# An antibody Fv against a polysaccharide deacetylase family protein

We begin with an antibody Fv that has no settled position on its target, a polysaccharide deacetylase family protein from a Chitinophagaceae bacterium. Every structure here, and every verdict on whether binding rises, falls or holds, is computed rather than measured.

Here is the starting design: VH: EVKLLESGPGLVAPSESLSITCTISGFSITYLHVSWIRQPPGKGLEWLGVIWSDGSTNFNSLFKSRLSITRDNSKSQVFLEMDSLQTDDTAMYYCAKRFAGLIFLYWGQGTSVTVSS VL: EIVMTQSPKFMSTSIGDRVNITCKATQNVGNYVTWYQQKPGQSPQALIFLASDRLTGVPARFTGSGSGTDFTLTINNVKSEDLADYFCLQKYGLPFTFGSGTKLEIK

And here is the target: MKVLCSANTTEKLIAISFDDGPVQQYTPQVLEVLKEQKVPAAFFCIGKRIVENESLFRQVHEQGHIIGNHSFSHKPLFDLLPAGQMMHDVRMTDAAIKESIGLQPKLFRPPYGITTPAMKKTMIKGGYTAIGWSIRSFDTMAKDEKKLLNKLIRLLRPGAIILLHDTQKITLSILPRFIQAARNEGYEFERLDKLLNVKGYA

In silico complex, binder last:
Amino acid sequence: MKVLCSANTTEKLIAISFDDGPVQQYTPQVLEVLKEQKVPAAFFCIGKRIVENESLFRQVHEQGHIIGNHSFSHKPLFDLLPAGQMMHDVRMTDAAIKESIGLQPKLFRPPYGITTPAMKKTMIKGGYTAIGWSIRSFDTMAKDEKKLLNKLIRLLRPGAIILLHDTQKITLSILPRFIQAARNEGYEFERLDKLLNVKGYA
Amino acid sequence: EVKLLESGPGLVAPSESLSITCTISGFSITYLHVSWIRQPPGKGLEWLGVIWSDGSTNFNSLFKSRLSITRDNSKSQVFLEMDSLQTDDTAMYYCAKRFAGLIFLYWGQGTSVTVSS
Amino acid sequence: EIVMTQSPKFMSTSIGDRVNITCKATQNVGNYVTWYQQKPGQSPQALIFLASDRLTGVPARFTGSGSGTDFTLTINNVKSEDLADYFCLQKYGLPFTFGSGTKLEIK
């Protein structure tokens, strides 16, 4: 199974992505920053959180962002599930997405970034494109805004896929500064499916 | 925003047929699973059946012989038809959209049907 | 069919109290239980799905617990706006079946 972690380009185009949402605490404000800065993004959503926050989830799509599947449960040891149980879990998220926005997602990012033989079988059987990252922020563990921001800027390169989480206050806090700093370095943001030249929906 | 609205005859004589329309806006019905649920006065909720997004149906066995669920995609409408009505079919009738196989998230306001001579 | 036996059928309580409403299934339904609130004159509204997960906008004083055959909806610190009928629903298997309901009144 091939996991796409970056685009093969020399142009200063990058994709910003958010895992684990939507959440009422931060996702609305992340969306507002993206709208004000005119930045398209990818959101790899947990199906259970889509069910909890259906109206907010629709807003993510309506504002032009691409939706990816990030499992339904995102439970510990998801990667150790038998392939049948894993497929069921992933398809519950597909159902939530399709029943909310009318689209069948083709992009999947594995929980915890772990791939196994069961995951490979699930991705092949479901026809998913597996998405990784080339810049892992570790925003879920970060405590220093300046260090997080400086790390993200230092690691930028053409075709980068940036992993963030819209569940984190620190991510929301640095997001406007990151966008402006990236643009000052000559980078522009492109939606993940366009950057990778892949089909985001069936 | 997804909205469901039921419309029906209000009053039906015993032994006659009931036809109720659920009009859906804000989403294409070809991506929805729509259930019919009723609530007799002062009683609990009864699930009647479902029309799946692919147009296939399942019915509660208690009603299967009298019940039909169909749809018109161009009008964004789902139809419940029930034959041979009796006074104990008096109820509030709802259409509801299921979500992720787990909940009925969106409900119509309901339409009251009274079966009386 | 799976029968959901709900109790109590009726409860009168005071603002600030804690209320427990139970549902018992005739067979194991995993955690595929949803709790609904129906205020007078309104359609049912979902509160909790997968036995314990709250929908956004549902106050934290509503909690769900249980798995298998025994499920509980708990309302902590009851408020006047909690006057309603409450129903459990199993979506483990067809036909989908509701509990008979609990009418909650506030003194």
């Amino acid at each position: 199974m091939k996991v796409l972690c970056s685009a093969n380009t020399t142009e200063k185009l990058i994709a910003i992505s958010f895992d684990d949402g939507p959440v009422q605490q931060y996702t609305p404000q992340v969306l507002e920053v993206l709208k004000e800065q005119k930045v398209p993004a990818a959101f790899f959503c947990i199906g259970k959180r889509i069910v909890e926050n259906e109206s907010l989830f629709r807003q993510v799509h309506e504002q032009g962002h691409i939706i990816g599947n990030h499992s339904f449960s995102h439970k510990p040891l998801f990667d150790l599930l038998p392939a049948g149980q894993m497929m069921h879990d992933v398809r519950m998220t597909d159902a939530a997405i399709k029943e909310s926005i009318g689209l069948q997602p083709k992009l999947f990012r594995p929980p915890y970034g772990i791939t196994t033989p069961a995951m490979k079988k699930t991705m092949i059987k479901g026809g998913y494109t597996a998405i990784g990252w080339s810049i892992r922020s570790f925003d879920t563990m970060a405590k220093d805004e300046k260090k997080l921001l400086n790390k993200l800027i230092r690691l930028l390169r053409p075709g980068a896929i940036i992993l963030l989480h819209d569940t984190q206050k620190i991510t929301l806090s640095i997001l406007p500064r990151f966008i402006q700093a990236a643009r000052n370095e000559g980078y522009e943001f492109e939606r993940l499916d366009k950057l990778l030249n892949v089909k985001g929906y069936a | 925003e997804v909205k469901l609205l039921e419309s029906g005859p209000g009053l039906v004589a015993p032994s006659e047929s009931l036809s109720i329309t659920c009009t859906i806006s804000g989403f294409s019905i070809t991506y929805l699973h729509v259930s019919w649920i009723r609530q007799p006065p002062g009683k609990g909720l009864e699930w009647l059946g479902v029309i799946w997004s692919d147009g296939s149906t399942n019915f509660n066995s208690l009603f299967k012989s009298r019940l039909s669920i169909t749809r018109d995609n161009s009008k964004s409408q789902v139809f419940l038809e029930m034959d041979s009505l009796q006074t104990d079919d008096t109820a509030m009738y709802y259409c509801a959209k299921r979500f992720a196989g787990l909940i009925f998230l969106y409900w119509g306001q309901g339409t009251s049907v009274t079966v009386s001579s | 069919e799976i029968v959901m036996t709900q109790s109590p059928k009726f409860m009168s309580t005071s603002i600030g109290d804690r209320v427990n409403i139970t549902c018992k299934a005739t067979q194991n339904v995993g955690n595929y239980v949803t709790w609904y609130q129906q205020k007078p004159g309104q359609s049912p509204q979902a509160l909790i799905f997968l036995a314990s997960d709250r929908l956004t906008g549902v106050p934290a004083r509503f909690t769900g617990s249980g798995s298998g055959t025994d499920f509980t909806l708990t309302i902590n610190n009851v408020k006047s706006e909690d006057l309603a009928d409450y129903f459990c629903l199993q979506k483990y298997g067809l036909p989908f079946t509701f509990g008979s309901g609990t009418k909650l009144e506030i003194k």

Numbering runs sequentially along each chain. We compare each design with the parent, meaning the best design so far.

## 1. Heavy-chain p.Phe99His

Our first mutation, p.Phe99His in heavy-chain CDR-H3, is predicted to be deleterious. Histidine offers a smaller, more polar ring, but neither version docks reliably, so we have no contacts to blame. The starting design remains the parent.

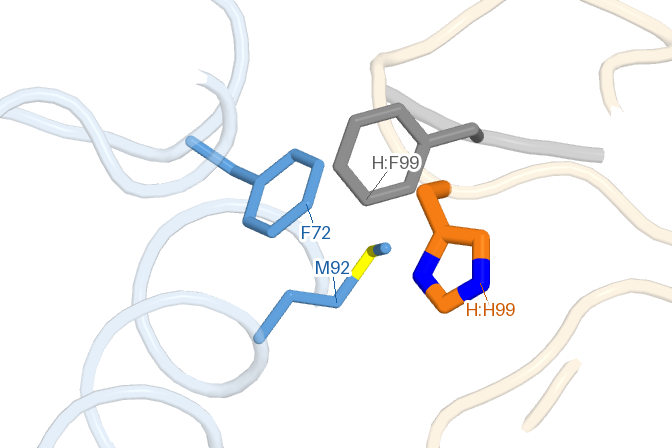
Heavy-chain p.Phe99His near target Phe72 and Met92, with the parent laid onto the new pose: old side chain gray, new one orange, target residues blue. Here and below, any dashes link polar atoms that lie close in one sampled model; the text counts only contacts that most of the models share.

## 2. Heavy-chain p.Tyr106Gly

With p.Tyr106Gly, also in heavy-chain CDR-H3, we expect a weaker binder. Glycine removes the side chain and may loosen the loop, though with both poses uncertain, that is only a guess. We keep the tyrosine.

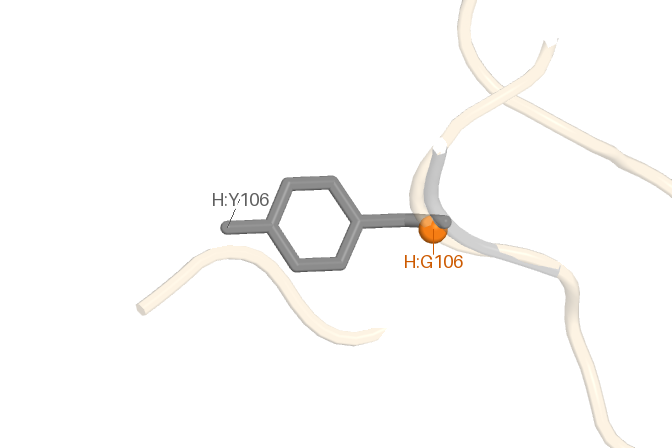
Heavy-chain p.Tyr106Gly, with the parent laid onto the new pose.

## 3. Light-chain p.Lys91Leu

In light-chain CDR-L3, p.Lys91Leu is predicted to be strongly beneficial. The Fv now takes up a defined position, yet the leucine makes no consistent contact with the target. The effect is presumably indirect: a hydrophobic residue may sit among the antibody's loops more comfortably than a charged one. This design becomes the parent.

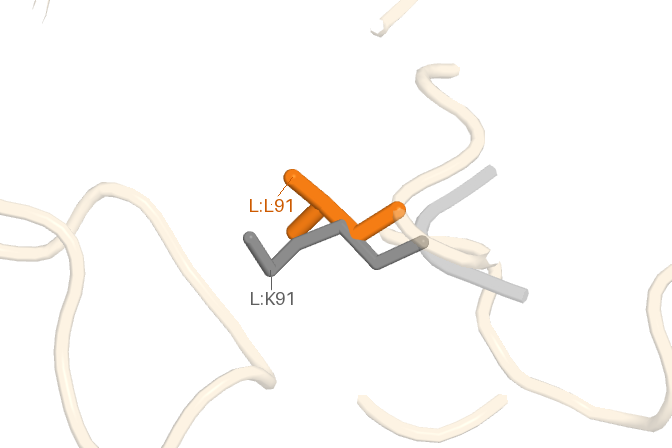
The site of light-chain p.Lys91Leu.

## 4. Heavy-chain p.Arg98Ile

Back in heavy-chain CDR-H3, p.Arg98Ile is expected to give a stronger binder. Both residues only graze target Glu99, and the differences appear elsewhere. Heavy-chain Phe27, Tyr31 and His33 now rest against target Arg58, Ile101 and Glu99, respectively. Perhaps losing the long, charged arginine helps the neighboring loops settle. We carry the isoleucine forward.

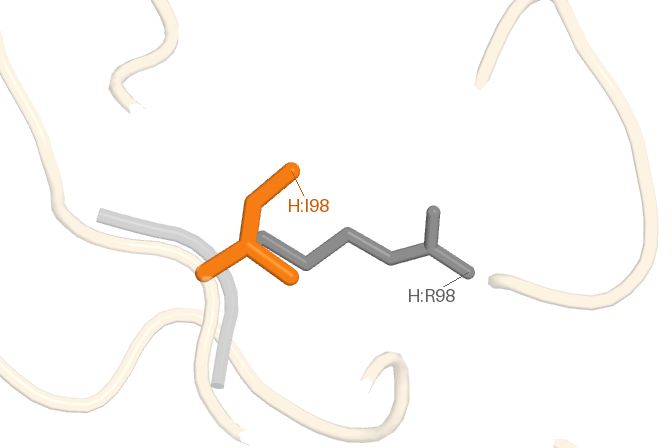
The site of heavy-chain p.Arg98Ile.

## 5. Light-chain p.Tyr32Gln

The prediction for p.Tyr32Gln, in light-chain CDR-L1, is neutral. The tyrosine hydrogen-bonds to target His88, whereas glutamine finds no lasting partner. Heavy-chain Phe27 and Tyr31 also lose their packing against target Arg58 and Ile101. Apparently these contacts are dispensable, but with nothing gained, the parent stays.

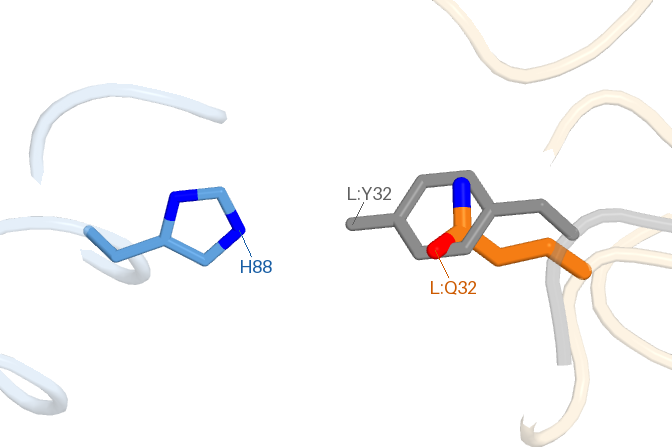
Light-chain p.Tyr32Gln beside target His88.

## 6. Heavy-chain p.Tyr31Lys

In heavy-chain CDR-H1, p.Tyr31Lys is predicted to be severely deleterious. The tyrosine lies against target Ile101 and Gly102, where a helix gives way to a loop. With lysine, the Fv can no longer be placed reliably. A flexible, charged chain is probably a poor substitute for a flat ring on this surface, and we keep the parent.

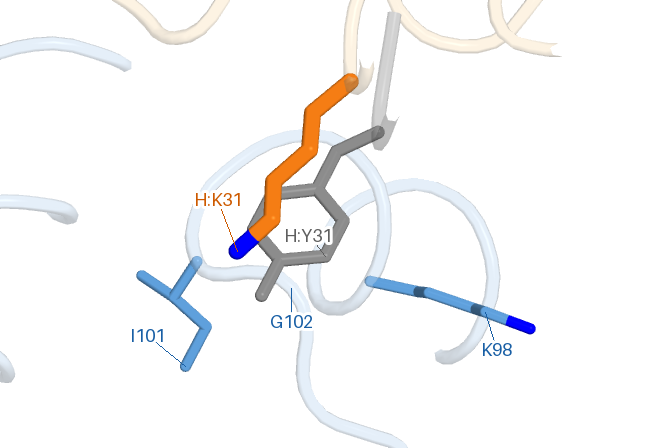
Heavy-chain p.Tyr31Lys with target Lys98, Ile101 and Gly102.

## 7. Light-chain p.Leu50Phe

The design with p.Leu50Phe, in light-chain CDR-L2, is expected to bind about as well as the parent. Leucine touches target Phe72, and phenylalanine reaches target Met92 as well. Meanwhile, light-chain Asp53 stops packing against target Lys48, so gain and loss may cancel. Leucine stays.

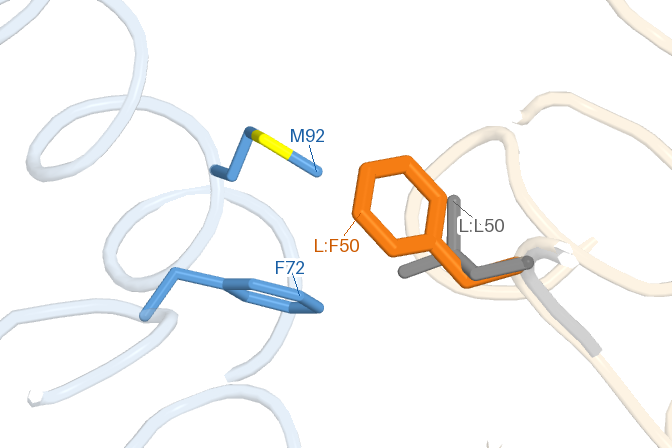
Light-chain p.Leu50Phe with target Phe72 and Met92.

## 8. Heavy-chain p.Phe99Ile

We return to heavy-chain position 99 with p.Phe99Ile, and expect a far weaker binder. In the current parent, the ring nestles between two helical stretches of the target, with Ile50, Val51 and Glu54 in one and Ala96, Glu99 and Ser100 in the other. With isoleucine, the docking becomes uncertain. Since histidine also fares poorly, this site seems to need a ring that is both large and nonpolar. We retain phenylalanine.

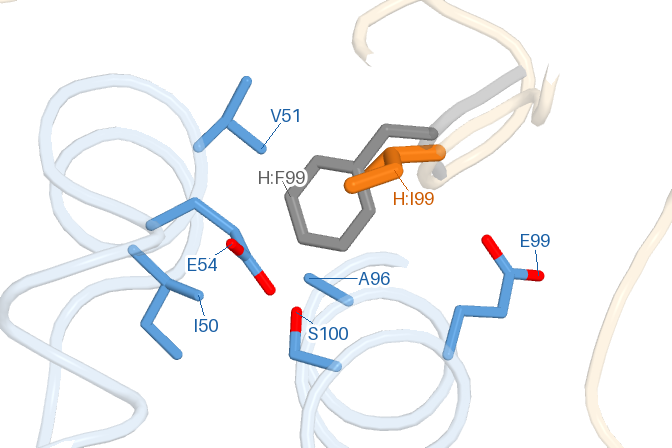
Heavy-chain p.Phe99Ile among target Ile50, Val51, Glu54, Ala96, Glu99 and Ser100.

## 9. Light-chain p.Phe49Leu

A light-chain framework mutation, p.Phe49Leu, is predicted to be highly deleterious. Although outside the CDRs, the phenylalanine covers target Lys48, Val51 and Glu52. Leucine is hydrophobic too, but leaves the Fv without a dependable pose, suggesting that the broad aromatic face matters. The parent is unchanged.

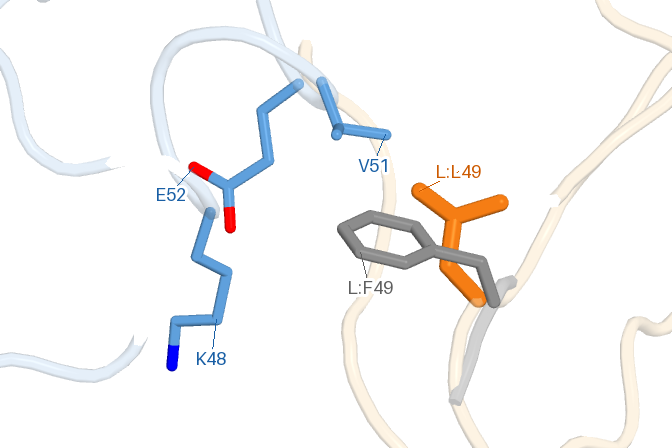
Light-chain p.Phe49Leu laid onto the parent's pose, with target Lys48, Val51 and Glu52.

## 10. Heavy-chain p.Ile98Leu

Next, p.Ile98Leu in heavy-chain CDR-H3 is predicted to be beneficial. Like isoleucine, leucine merely brushes target Glu99. Heavy-chain Phe27, Tyr31 and Phe99 actually lose their packing against target Arg58, Ile101 and Ile50, respectively, so the contacts do not explain the gain. Branching farther from the backbone may simply suit the loop. This is our new parent.

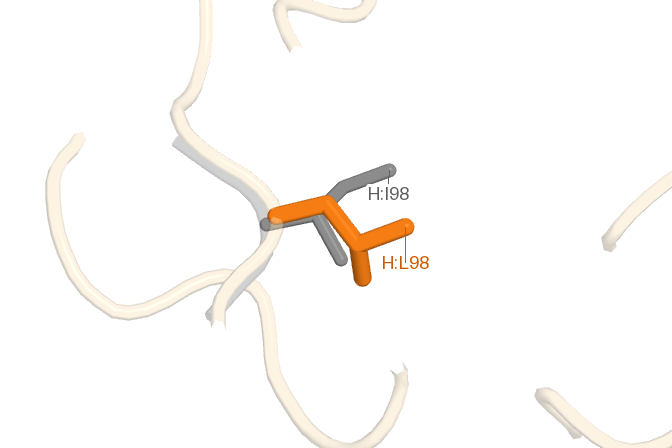
The site of heavy-chain p.Ile98Leu.

## 11. Heavy-chain p.Val34Ile

For p.Val34Ile, in heavy-chain CDR-H1, the predicted effect is neutral. Neither residue engages the target consistently, and the antibody seems to absorb the extra carbon without consequence. We stay with valine.

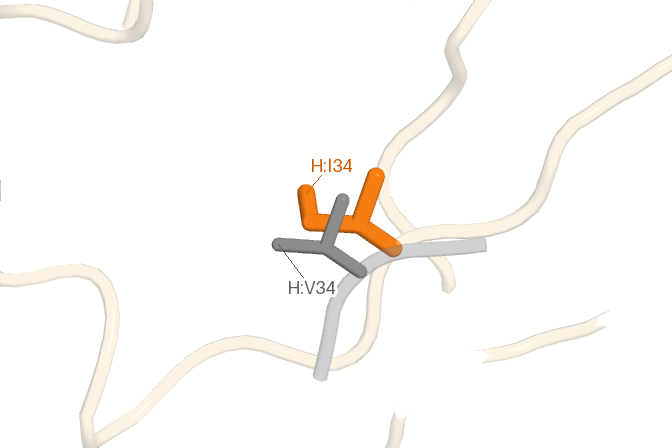
The site of heavy-chain p.Val34Ile.

## 12. Light-chain p.Leu50Val

A weaker binder is expected from p.Leu50Val in light-chain CDR-L2. Valine loses the contact with target Phe72 that both leucine and phenylalanine make. Taken together, the three residues suggest that a hydrophobic side chain here must be long enough to reach that ring. The parent keeps leucine.

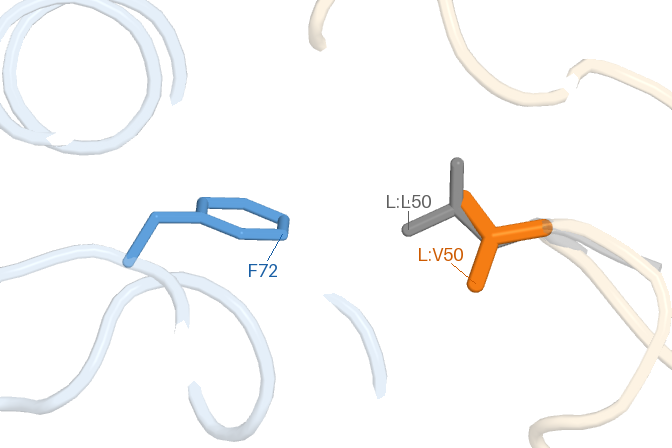
Light-chain p.Leu50Val beside target Phe72.

## 13. Heavy-chain p.Leu32Ser

In heavy-chain CDR-H1, p.Leu32Ser is predicted to be beneficial. Leucine hardly meets target Glu99, but serine hydrogen-bonds to its backbone. Around it, heavy-chain Tyr31 gains packing against target Glu99 and Ile101, and heavy-chain Phe99 regains target Ile50, while heavy-chain Phe27 lets go of target Glu99, Ser100 and Ile101. The small hydroxyl side chain plausibly seats the loop better at the end of this helix. We adopt this design as the parent.

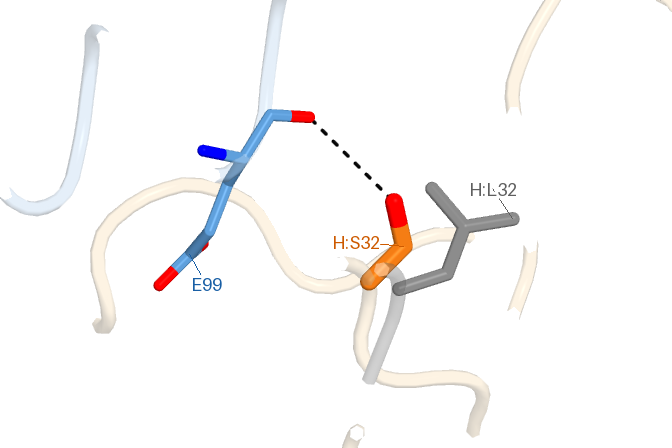
Heavy-chain p.Leu32Ser beside target Glu99.

## 14. Heavy-chain p.Tyr106Glu

With p.Tyr106Glu in heavy-chain CDR-H3, the design is expected to be a weaker binder. Tyrosine leans on target Glu54 and hydrogen-bonds to both it and target Arg58. Glutamate instead brings a negative charge close to that same Glu54.

Elsewhere, heavy-chain Lys97 trades its hydrogen bond to the target Glu99 backbone for a salt bridge with target Glu54. Heavy-chain His33 gains packing against target Glu99, and heavy-chain Tyr31 loses target Lys98. The reshuffle apparently cannot offset the missing tyrosine and the likely repulsion, so the parent stands.

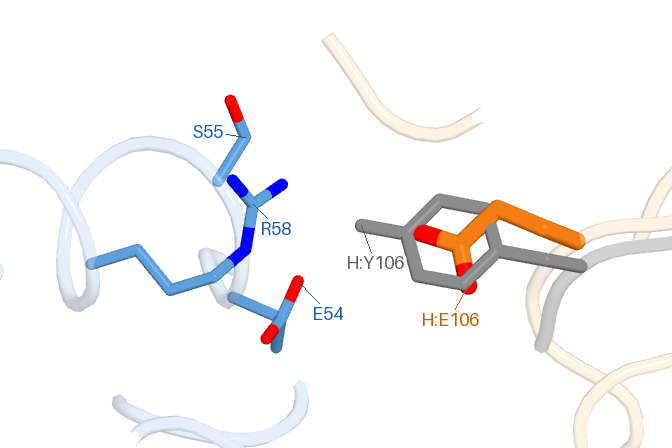
Heavy-chain p.Tyr106Glu with target Glu54, Ser55 and Arg58.

## 15. Light-chain p.Thr56Val

In light-chain CDR-L2, p.Thr56Val is predicted to be neutral. Both residues touch target Gln24 and form a backbone-to-backbone hydrogen bond with target Glu52. Valine gives up threonine's side-chain hydrogen bonds to target Asn53 and the Glu52 backbone, but packs against both residues, which may compensate. We keep threonine.

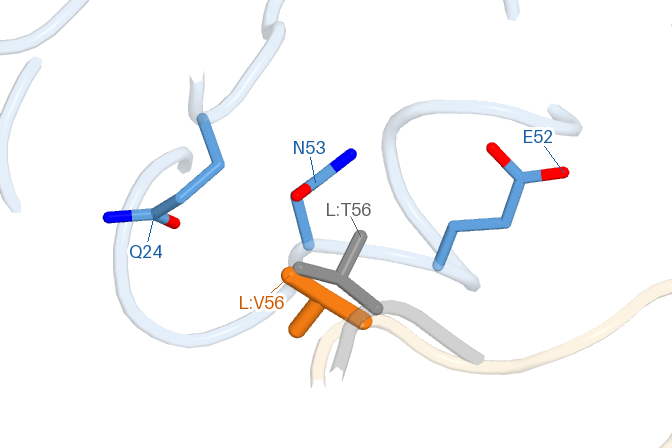
Light-chain p.Thr56Val with target Gln24, Glu52 and Asn53.

## 16. Heavy-chain p.Leu105Phe

The mutation p.Leu105Phe, in heavy-chain CDR-H3, is predicted to be deleterious. Leucine rests against target Glu54, whereas phenylalanine finds no stable contact. Heavy-chain Phe99 and Tyr106 also lose their packing against target Ile50 and Glu54, respectively, as though the bulkier ring displaces the loop. Leucine remains.

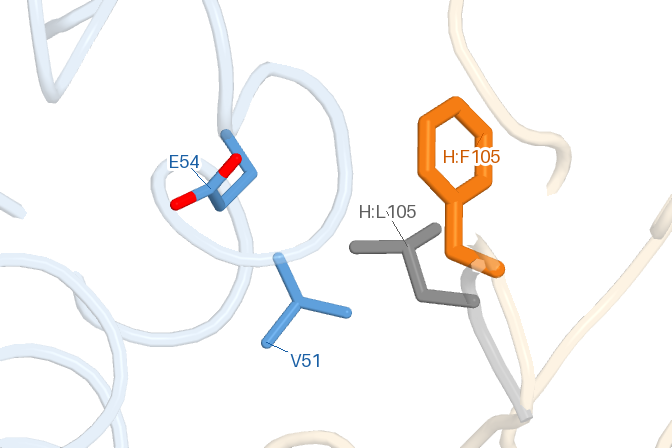
Heavy-chain p.Leu105Phe with target Val51 and Glu54.

## What this target wants

Design 13 is the best of the series and is expected to be a far stronger binder than the start, with a confidently modelled interface. It carries light-chain p.Lys91Leu and heavy-chain p.Leu32Ser and p.Arg98Leu.

Here is its sequence: VH: EVKLLESGPGLVAPSESLSITCTISGFSITYSHVSWIRQPPGKGLEWLGVIWSDGSTNFNSLFKSRLSITRDNSKSQVFLEMDSLQTDDTAMYYCAKLFAGLIFLYWGQGTSVTVSS VL: EIVMTQSPKFMSTSIGDRVNITCKATQNVGNYVTWYQQKPGQSPQALIFLASDRLTGVPARFTGSGSGTDFTLTINNVKSEDLADYFCLQLYGLPFTFGSGTKLEIK

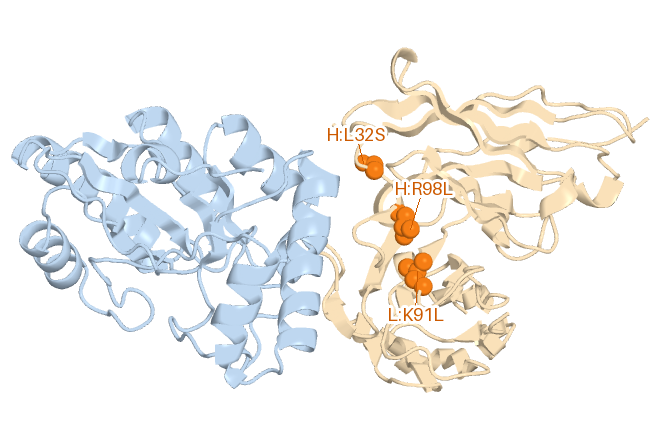
The whole final complex, with the target pale blue, the binder pale orange and side chains that differ from the start as orange spheres.

Above all, the predictions favor aromatic rings against the target's helices: heavy-chain Phe99 between target Val51 and Ala96, heavy-chain Tyr31 over target Ile101 and Gly102, and light-chain Phe49 across target Lys48, Val51 and Glu52. Heavy-chain Tyr106 adds hydrogen bonds to target Glu54 and Arg58.

Around those rings, they favor a small hydrogen-bonding serine at heavy-chain 32, leucine at heavy-chain 105, and enough hydrophobic reach at light-chain 50 to meet target Phe72. At light-chain 91 and heavy-chain 98, leucine is preferred to a positive charge, despite little or no target contact. Light-chain 32 and 56 and heavy-chain 34 tolerate the substitutions tried.

They argue against replacing the key rings with aliphatic, charged or smaller residues, shortening light-chain 50, enlarging heavy-chain 105, or placing a negative charge beside target Glu54.